The starting design is a 65-residue helical minibinder that lays its first and third helices against ribonuclease HII from Gammaproteobacteria, an enzyme that cuts RNA in RNA–DNA hybrids.

Target sequence: MKIVVAGTDEVGRGALAGPVVAAAVILENNINGLDDSKKLSEKKRTNFSNSILENSIYAFGSASNDEIDNINILNASLLAMKRAILNLSVKPDLVLVDGIHKPDLDIKMESIIGGDALIKEISAASIIAKVYRDNLMIEYDKSYPLYGFKNHKGYGTKQHLDLIKINGASSIHRKSFKGVK

Starting binder sequence: QKEKIREKLRELLIAVILEQDAESLKKFKEFVEKNKGNISPERVFELKVRIAIEQRRVKEKQKKQ

Computed backbone of the complex, before any changes:
């Protein structure tokens, strides 16, 4: 019996600003060279992301900085993954989740430690989620030009922390995170 | 070859998750052991952790019967 398998992963848990983003991906075929994704340049990662989007069933889900502040980062990450899975146009028979925690859904799920390296669907989800969130933060740089979002993607670099000190937290900062207040 | 090993590992792991029986677990364990020389030590460790989890699940399922 052929079953529908989706993989999911999230990105942005450690950032001081912007959403946490998850992707869910169903693949019928292998994508050549996906195993080498850890050595990818930004250009090659973008090319893989485009290939995945053209050749998969995929969806995204996110949780905002406000949601993160309200329910904490762990629960927000799970919520983003839940939203990504529910947004798939096809209901999977099994979802393989990167890490140790899994969202609460009435779908068979298994968390896989190191899943982004073992499971092609998780690898694909990791890549498209990263590219999607990076592009979102580059777009936020236009709306919030005082924080350097296009450079650090919301993460707590020295540049970002210094600019928070100078300008205060923006409306997309995670005010519950250390270093933002 | 590494891509083929990864895909077979995925296939066998899914079978263990779905069936939760001694036969699927044995196939997974044997494949990991046969191929450990072609897998990074970090990956081998993660697979052994998975095997331990699935061994416990199989034993627990047998006890409920």
């Amino acid at each position: 019996m052929k079953i529908v398998v989706a993989g999911t992963d999230e990105v942005g848990r450690g950032a001081l600003a912007g959403p946490v983003v998850a992707a869910a991906v169903i693949l019928e075929n292998n994508i050549n060279g996906l195993d080498d994704s850890k050595k990818l340049s930004e250009k090659k990662r973008t090319n893989f992301s485009n290939s995945i989007l053209e050749n998969s069933i995929y969806a995204f889900g996110s949780a905002s900085n406000d949601e993160i502040d309200n329910i904490n980062i762990l629960n927000a990450s799970l919520l983003a993954m839940k939203r990504a899975i529910l947004n798939l146009s096809v209901k999977p028979d099994l979802v393989l989740v990167d890490g140790i925690h899994k969202p609460d859904l009435d779908i068979k799920m298994e968390s896989i430690i190191g899943g982004d390296a073992l499971i092609k669907e998780i690898s694909a989800a990791s890549i498209i989620a990263k590219v999607y969130r990076d592009n979102l933060m580059i777009e936020y740089d236009k709306s919030y030009p005082l924080y350097g979002f296009k450079n650090h993607k919301g993460y707590g670099t020295k540049q970002h922390l210094d600019l928070i000190k100078i300008n205060g937290a923006s409306s997309i900062h995670r005010k519950s995170f250390k270093g933002v207040k | 070859q590494k891509e083929k090993i990864r895909e077979k590992l995925r296939e066998l792991l899914i079978a263990v998750i779905l069936e939760q029986d001694a036969e699927s677990l044995k196939k997974f364990k044997e494949f990991v052991e046969k191929n450990k020389g072609n897998i990074s030590p970090e990956r081998v460790f993660e697979l052994k952790v998975r095997i331990a989890i699935e061994q416990r699940r199989v034993k627990e399922k047998q006890k409920k019967q």

Helix 1 runs from the target's Ala117–Glu121 stretch across strand residues Val5, Leu94, Leu96 and Ile112. Helix 3 lies alongside, meeting the target's Glu110, Ile113 and Leu118. Every structure and binding effect described here comes from computation, not experiment. Each variant makes changes to the binder that is the current lead, initially the starting design.

What happens when Arg6 goes to His and Ile17 to Val? Arg6 hydrogen-bonds to the target's Ser123 and the backbone of Ala117, Leu118 and Ile119, while Ile17 rests on its Glu110. The pair is predicted to diminish binding sharply. Val17 keeps its contact, but His6 meets the target's Asp35 instead, probably lacking the reach for arginine's hydrogen bonds.

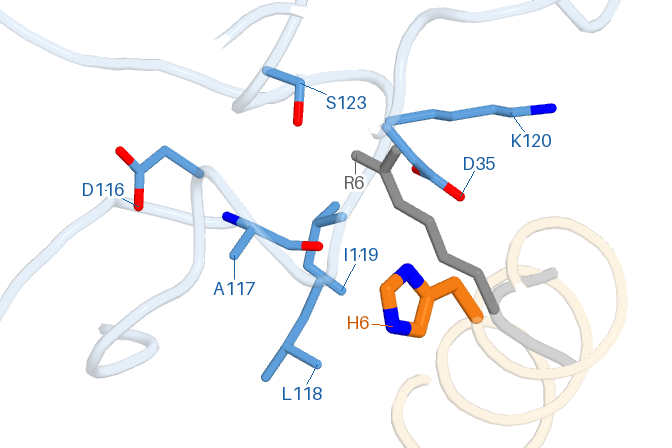
Arg6 to His near target Asp35 and Ala117–Ile119, with the old side chain gray, the new one orange and target residues blue. Dashes in these pictures mark polar contacts in a single prediction; the description keeps to bonds found in a majority of the models.

How does the binder fare with Glu7 to Asp and Arg10 to Asn? Glu7 forms a salt bridge with the target's Lys120, and Arg10 bridges to Glu121 while lying against Ile119 and Lys120. Predicted binding diminishes greatly. No reliable bound arrangement emerges, so the new contacts are unknown, though shorter side chains could plausibly break both bridges.

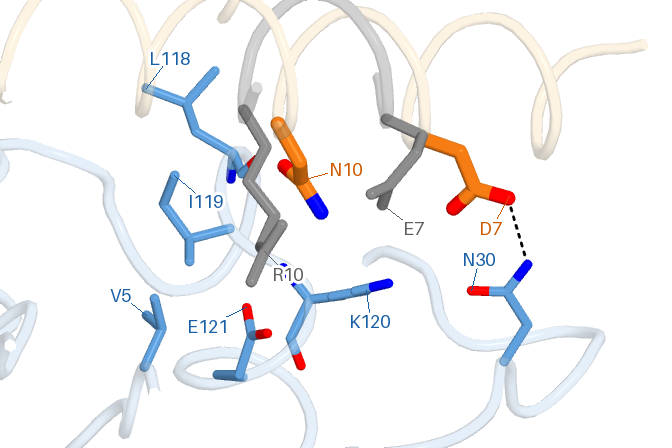
Arg10 to Asn and Glu7 to Asp near target Ile119, Lys120 and Glu121.

What follows from Glu3 to Gln with Ile17 to Tyr? Glu3 only grazes the target's Asn32, and Ile17 sits against its Glu110. This variant is predicted to diminish binding severely. Gln3 remains peripheral, and Tyr17 adds contact with the target's Leu96, but the binder's Arg50 stops packing on Glu110 and Arg6 loses Ser123. The bulky ring may disturb the fit nearby.

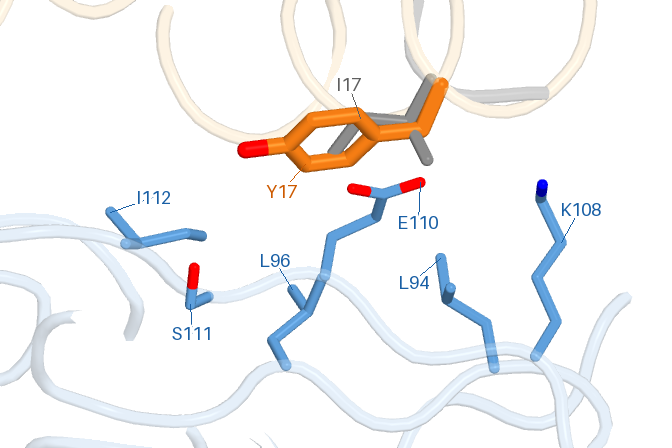
Ile17 to Tyr beside target Leu96 and Glu110.

And if Glu3 to Gln comes with Ile17 to Val, again replacing residues beside the target's Asn32 and Glu110? Binding is predicted to diminish, though less steeply. Gln3 skims the target's Asn30, and Val17 still meets Glu110, so contacts hardly explain the loss. Comparison with the earlier variants suggests that Tyr17 is costlier than Val17, and that His6 carried a cost of its own.

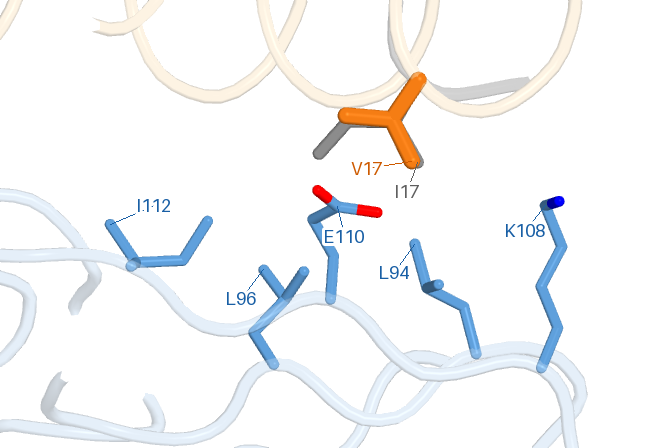
Ile17 to Val among target Leu94, Leu96 and Glu110.

What do Glu3 to Arg and Arg57 to Tyr do together? Glu3 lies at the rim by the target's Asn32, while Arg57 forms a salt bridge with its Glu110. The calculation has binding greatly diminished, with no trustworthy placement of the binder. Tyrosine cannot replace the charge pairing, which may matter, but Arg3 could also be responsible.

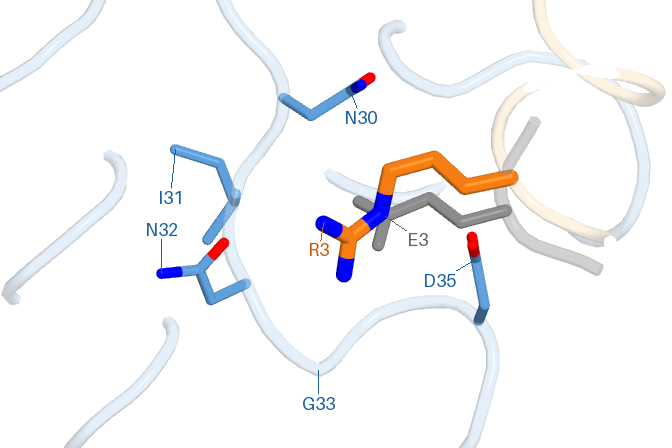
Glu3 to Arg beside the target's Asn30–Asp35 loop.

Where do Glu3 to Ile and Ile14 to Tyr take the design? Glu3 makes only its glancing contact, whereas Ile14 nestles against the target's Val5, Leu94 and Leu96. Together they are predicted to diminish binding heavily. Ile3 finds no lasting partner, and the binder shifts, with Tyr14 meeting the target's Ile119 and hydrogen-bonding to Glu121 and the Lys120 backbone. Arg6 loses several contacts. Tyrosine is probably too large for the original hydrophobic patch.

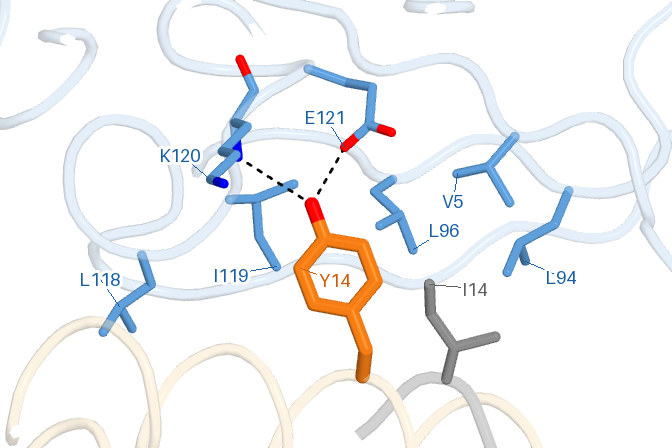
Ile14 to Tyr with target Val5, Leu94, Leu96 and Ile119–Glu121.

What about Glu42 to Lys and Ile53 to Lys, at helix 3 positions that have no stable contact with the target? The pair is predicted to boost binding, and this variant becomes the current lead. Lys42 stays clear of the target, but Lys53 forms a salt bridge with its Glu110, and the binder's Leu9 now meets Leu118. Extra positive charge near that acidic residue is a plausible reason, although neither change is tested alone.

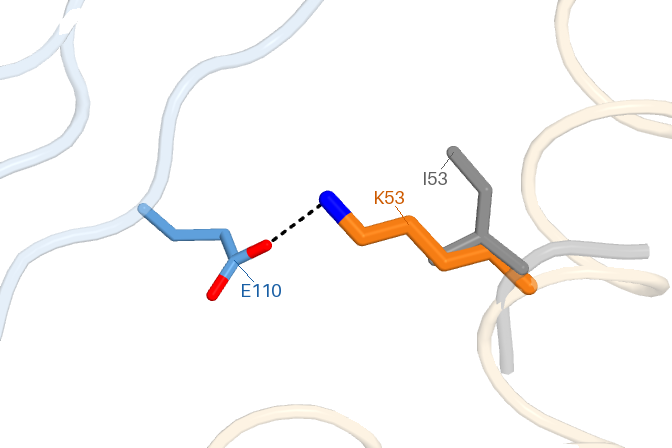
Ile53 to Lys beside target Glu110.

With both lysines in place, what is the effect of Leu9 to Val and Ile17 to Leu? The old residues rest on the target's Leu118 and Glu110, respectively. Predicted binding is essentially unchanged, and the current lead stays. Leu17 keeps its contact, suggesting that a similarly sized aliphatic residue fits. Val9 loses touch and the Lys53 bridge disappears, so neither interaction seems indispensable.

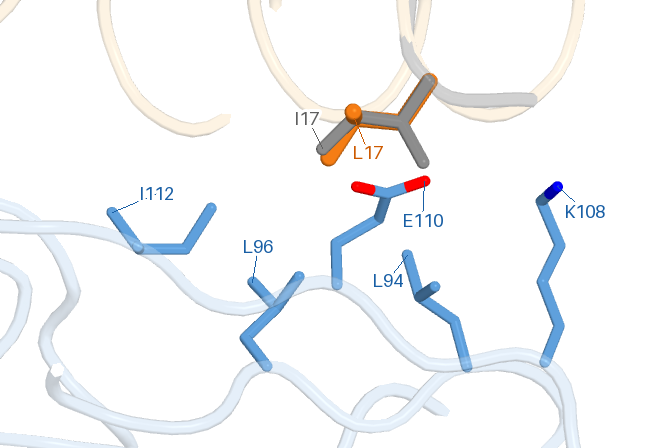
Ile17 to Leu among target Leu94, Leu96 and Glu110.

How do Glu46 to Tyr and Glu54 to Gln play out? Glu46 brushes the target's Ile113 and Gly114, and Glu54 sits near the like-charged Glu110. These changes are predicted to boost binding, and both enter the current lead. Tyr46 spreads over the target's Ile113, Gly114, Ala117 and Leu118, while neutral Gln54 only skims Glu110. Added packing and relieved repulsion may both contribute. Elsewhere, the binder's Arg6 and Arg43 gain contact with Asp35, and Leu13 with Ile119, while Arg6 and Leu9 no longer pack on Leu118.

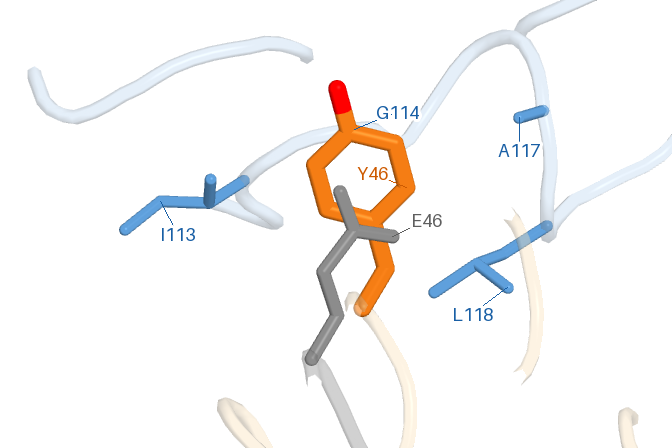
Glu46 to Tyr with target Ile113, Gly114, Ala117 and Leu118.

What comes of Arg10 to Ala with Arg50 to Lys? Arg10 lies along the target's Lys120 and bridges to Glu121; Arg50 packs and pairs with Glu110 and hydrogen-bonds to the Ser111 backbone. Binding diminishes steeply in the prediction. Lys50 preserves both polar interactions, but Ala10 scarcely reaches the target, the binder shifts, and the Glu7 salt bridge breaks. Losing Arg10 is the likelier cause, echoing the variant containing Asn10.

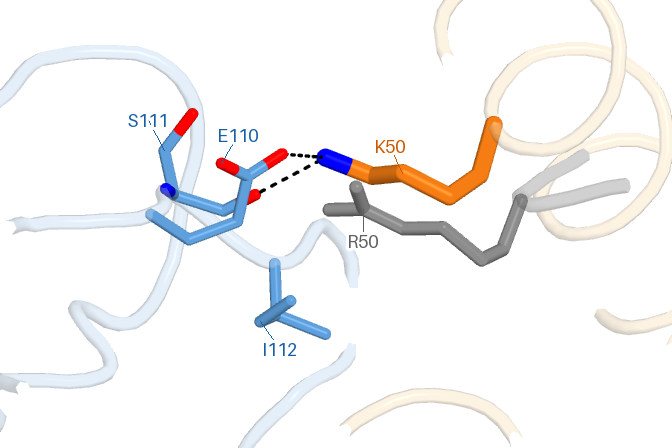
Arg50 to Lys beside target Glu110, Ser111 and Ile112.

What if Glu3 goes to Ala and Leu18 to Phe? Glu3 skirts the target's Asn30 and Asn32, and Leu18 leans on its Lys108. This combination is predicted to diminish binding. Ala3 has no persistent contact, while Phe18 keeps Lys108 and adds the target's Ile3. The contacts offer no clear explanation for the decline.

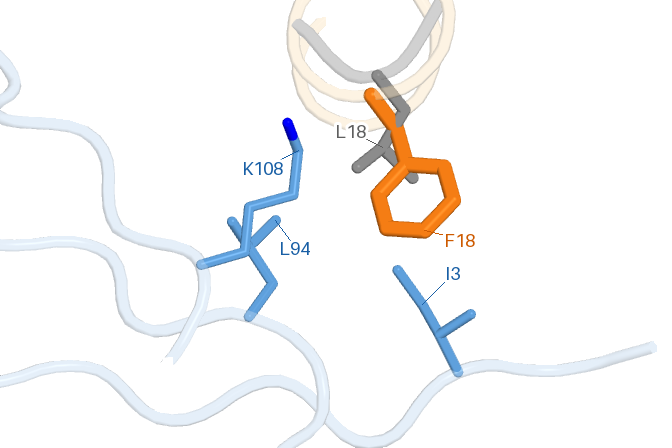
Leu18 to Phe near target Ile3, Leu94 and Lys108.

How does the interface respond to Glu19 to Leu and Arg50 to Gln? Glu19 has no regular partner, while Arg50 engages the target's Glu110 and Ser111. Computed binding holds about level, and neither change is kept. Leu19 stays off the target and Gln50 touches it only lightly, but the binder's Ile14 and Ile17 gain packing on the Leu94–Leu96 patch. That may compensate, with Lys53 and Arg57 still supplying positive charge nearby.

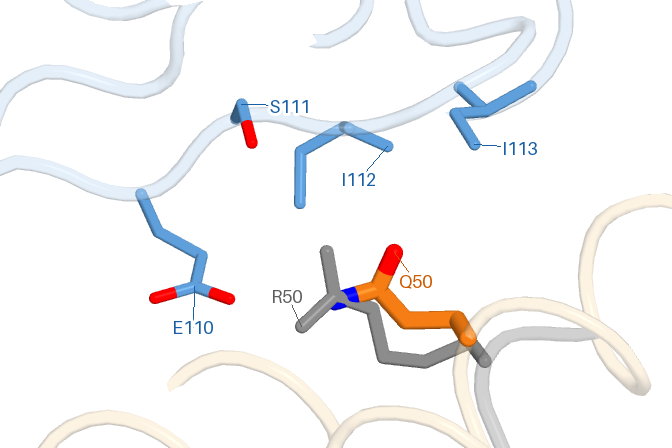
Arg50 to Gln beside target Glu110–Ile113.

What results from Glu7 to Asp and Leu9 to Ile? Glu7 pairs with the target's Lys120, and Leu9 makes no consistent contact in the current lead. The prediction shows little difference, so the lead stands. Asp7 trades the salt bridge for a hydrogen bond to the target's Asn30, and Ile9 stays uninvolved. That bridge appears replaceable, pointing to Asn10 as the likelier problem in the earlier Asp7 variant.

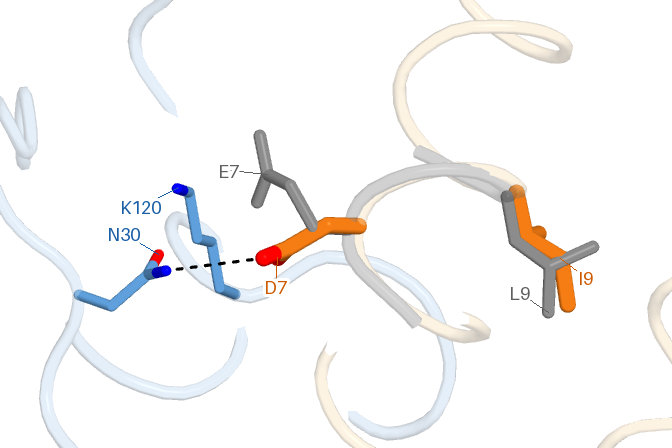
Glu7 to Asp and Leu9 to Ile, with target Asn30 and Lys120.

Suppose Glu7 to Asp is combined with Arg50 to Gln, altering the partners of the target's Lys120 and Glu110 at once: what then? Binding is predicted to stay much the same, and the current lead is retained. Asp7 again finds the target's Asn30, and Gln50 makes only light contact. The binder's Lys53 picks up the Ser111 backbone and Val49 meets Ile113, so neighbors seem able to cover for Arg50.

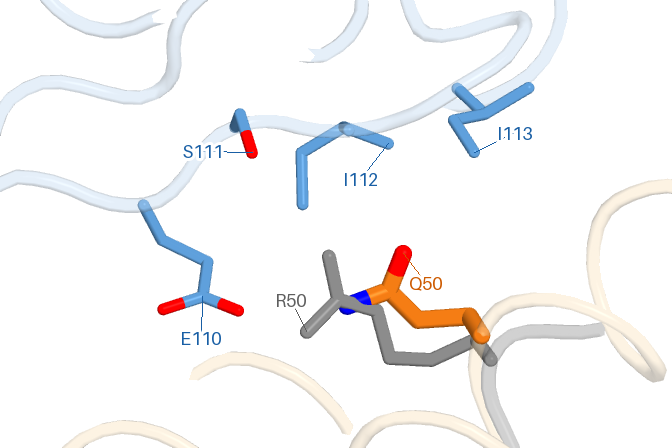
Arg50 to Gln with target Glu110, Ser111, Ile112 and Ile113.

How do Arg6 to Lys and Arg50 to His compare with the current lead? There, Arg6 packs and pairs with the target's Asp35, and Arg50 holds Glu110 and Ser111. Predicted binding barely moves, and the variant is set aside. Lys6 only brushes the target's Leu34 and Asp35, while His50 settles on Ile112 and Ile113, hydrogen-bonding to the latter's backbone. These gains, with added packing by the binder's Ile14 and Leu18, may offset the lost salt bridges.

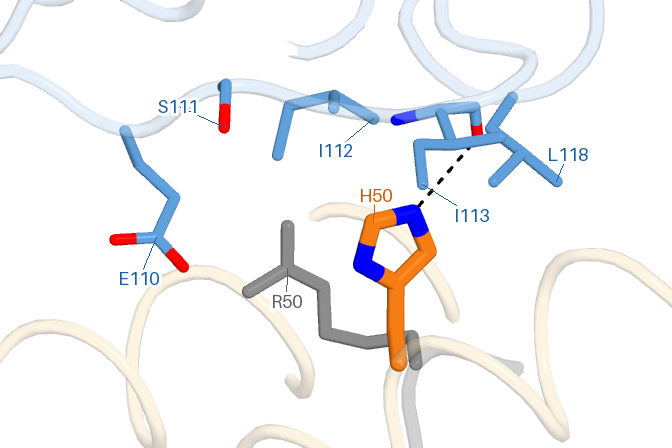
Arg50 to His beside target Glu110, Ile112 and Ile113.

What is the consequence of Glu7 to Gln and Tyr46 to Lys? Glu7 bridges to the target's Lys120, and Tyr46 covers Ile113, Gly114, Ala117 and Leu118. The changes are predicted to diminish binding drastically. Gln7 hydrogen-bonds to the target's Asn30, much as the tolerated Asp7 does, whereas Lys46 hardly meets the patch the ring covered. Replacing a broad aromatic face with a flexible, charged chain is probably the main cost.

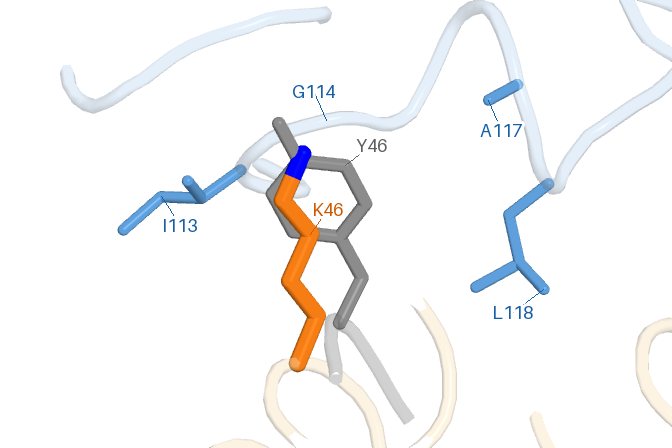
Tyr46 to Lys with target Ile113, Gly114, Ala117 and Leu118.

What happens with Leu18 to Glu and Arg43 to Asp? Leu18 rests on the target's Lys108; Arg43 packs on Ala117 and Leu118 and hydrogen-bonds to the backbone of Asp35 and Ala117. Modelled binding is diminished. Glu18 gains a salt bridge to Lys108, but Asp43 retains only Leu118, and the binder's Tyr46 loses Ala117 and Leu118. A short acid cannot donate arginine's hydrogen bonds, and that loss may outweigh the new bridge.

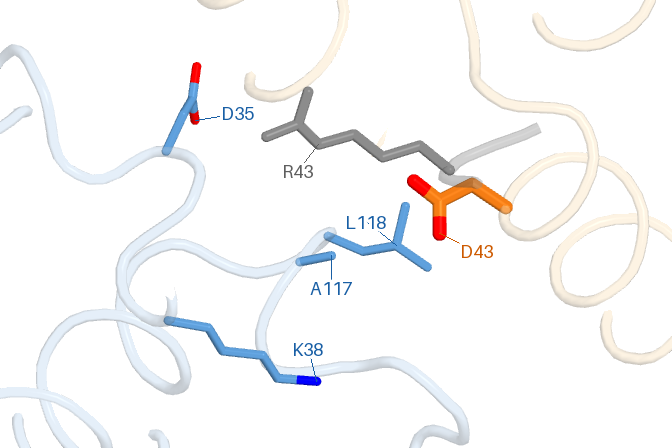
Arg43 to Asp near target Asp35, Ala117 and Leu118.

And how does Glu7 to Asp fare alongside Leu47 to Glu? Glu7 pairs with the target's Lys120, while Leu47 presses on its Leu118. This variant is predicted to diminish binding greatly. Asp7 only grazes the target's Asn30 and Glu47 scarcely meets Leu118, while the binder's Arg43 and Tyr46 also shed contacts. Since Asp7 is tolerated in other variants of this lead, putting a charge against hydrophobic Leu118 is the likely cause.

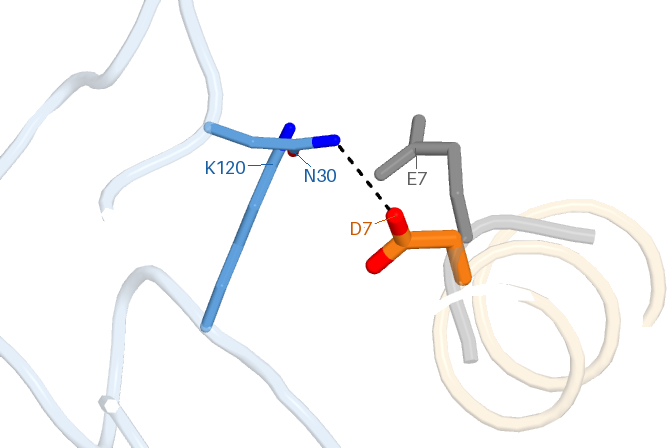
Glu7 to Asp near target Asn30 and Lys120.

The best design overall carries Glu42 to Lys, Glu46 to Tyr, Ile53 to Lys and Glu54 to Gln. Its interface is modelled with confidence, and the changes together are predicted to boost binding greatly over the start.

Final binder sequence: QKEKIREKLRELLIAVILEQDAESLKKFKEFVEKNKGNISPKRVFYLKVRIAKQQRRVKEKQKKQ

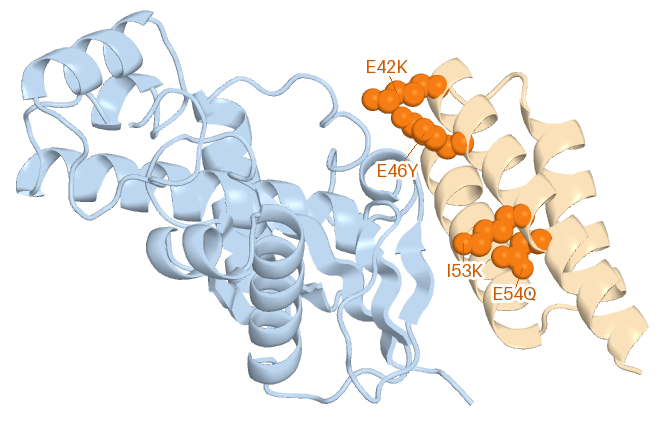
The final complex, with the target pale blue, the binder pale orange and the side chains that differ from the start as orange spheres.

Against this target, the predictions favor covering the Ile113–Leu118 surface with a broad aromatic side chain at binder position 46, leucine at 47 and a long hydrogen-bond donor such as arginine at 43. On helix 1, they favor Arg10 reaching the target's Glu121, a long basic residue at 6, isoleucine at 14 and isoleucine or leucine at 17. Around the target's Glu110, they favor positive charge from binder positions 53 and 57 and a neutral residue at 54, while positions 7, 9 and 50 allow some latitude. Since the changes came in pairs, these individual preferences are inferences. The predictions argue against shortening Arg10, placing tyrosine at 14 or 17, putting charged residues at 46 or 47, or introducing an acid at 43.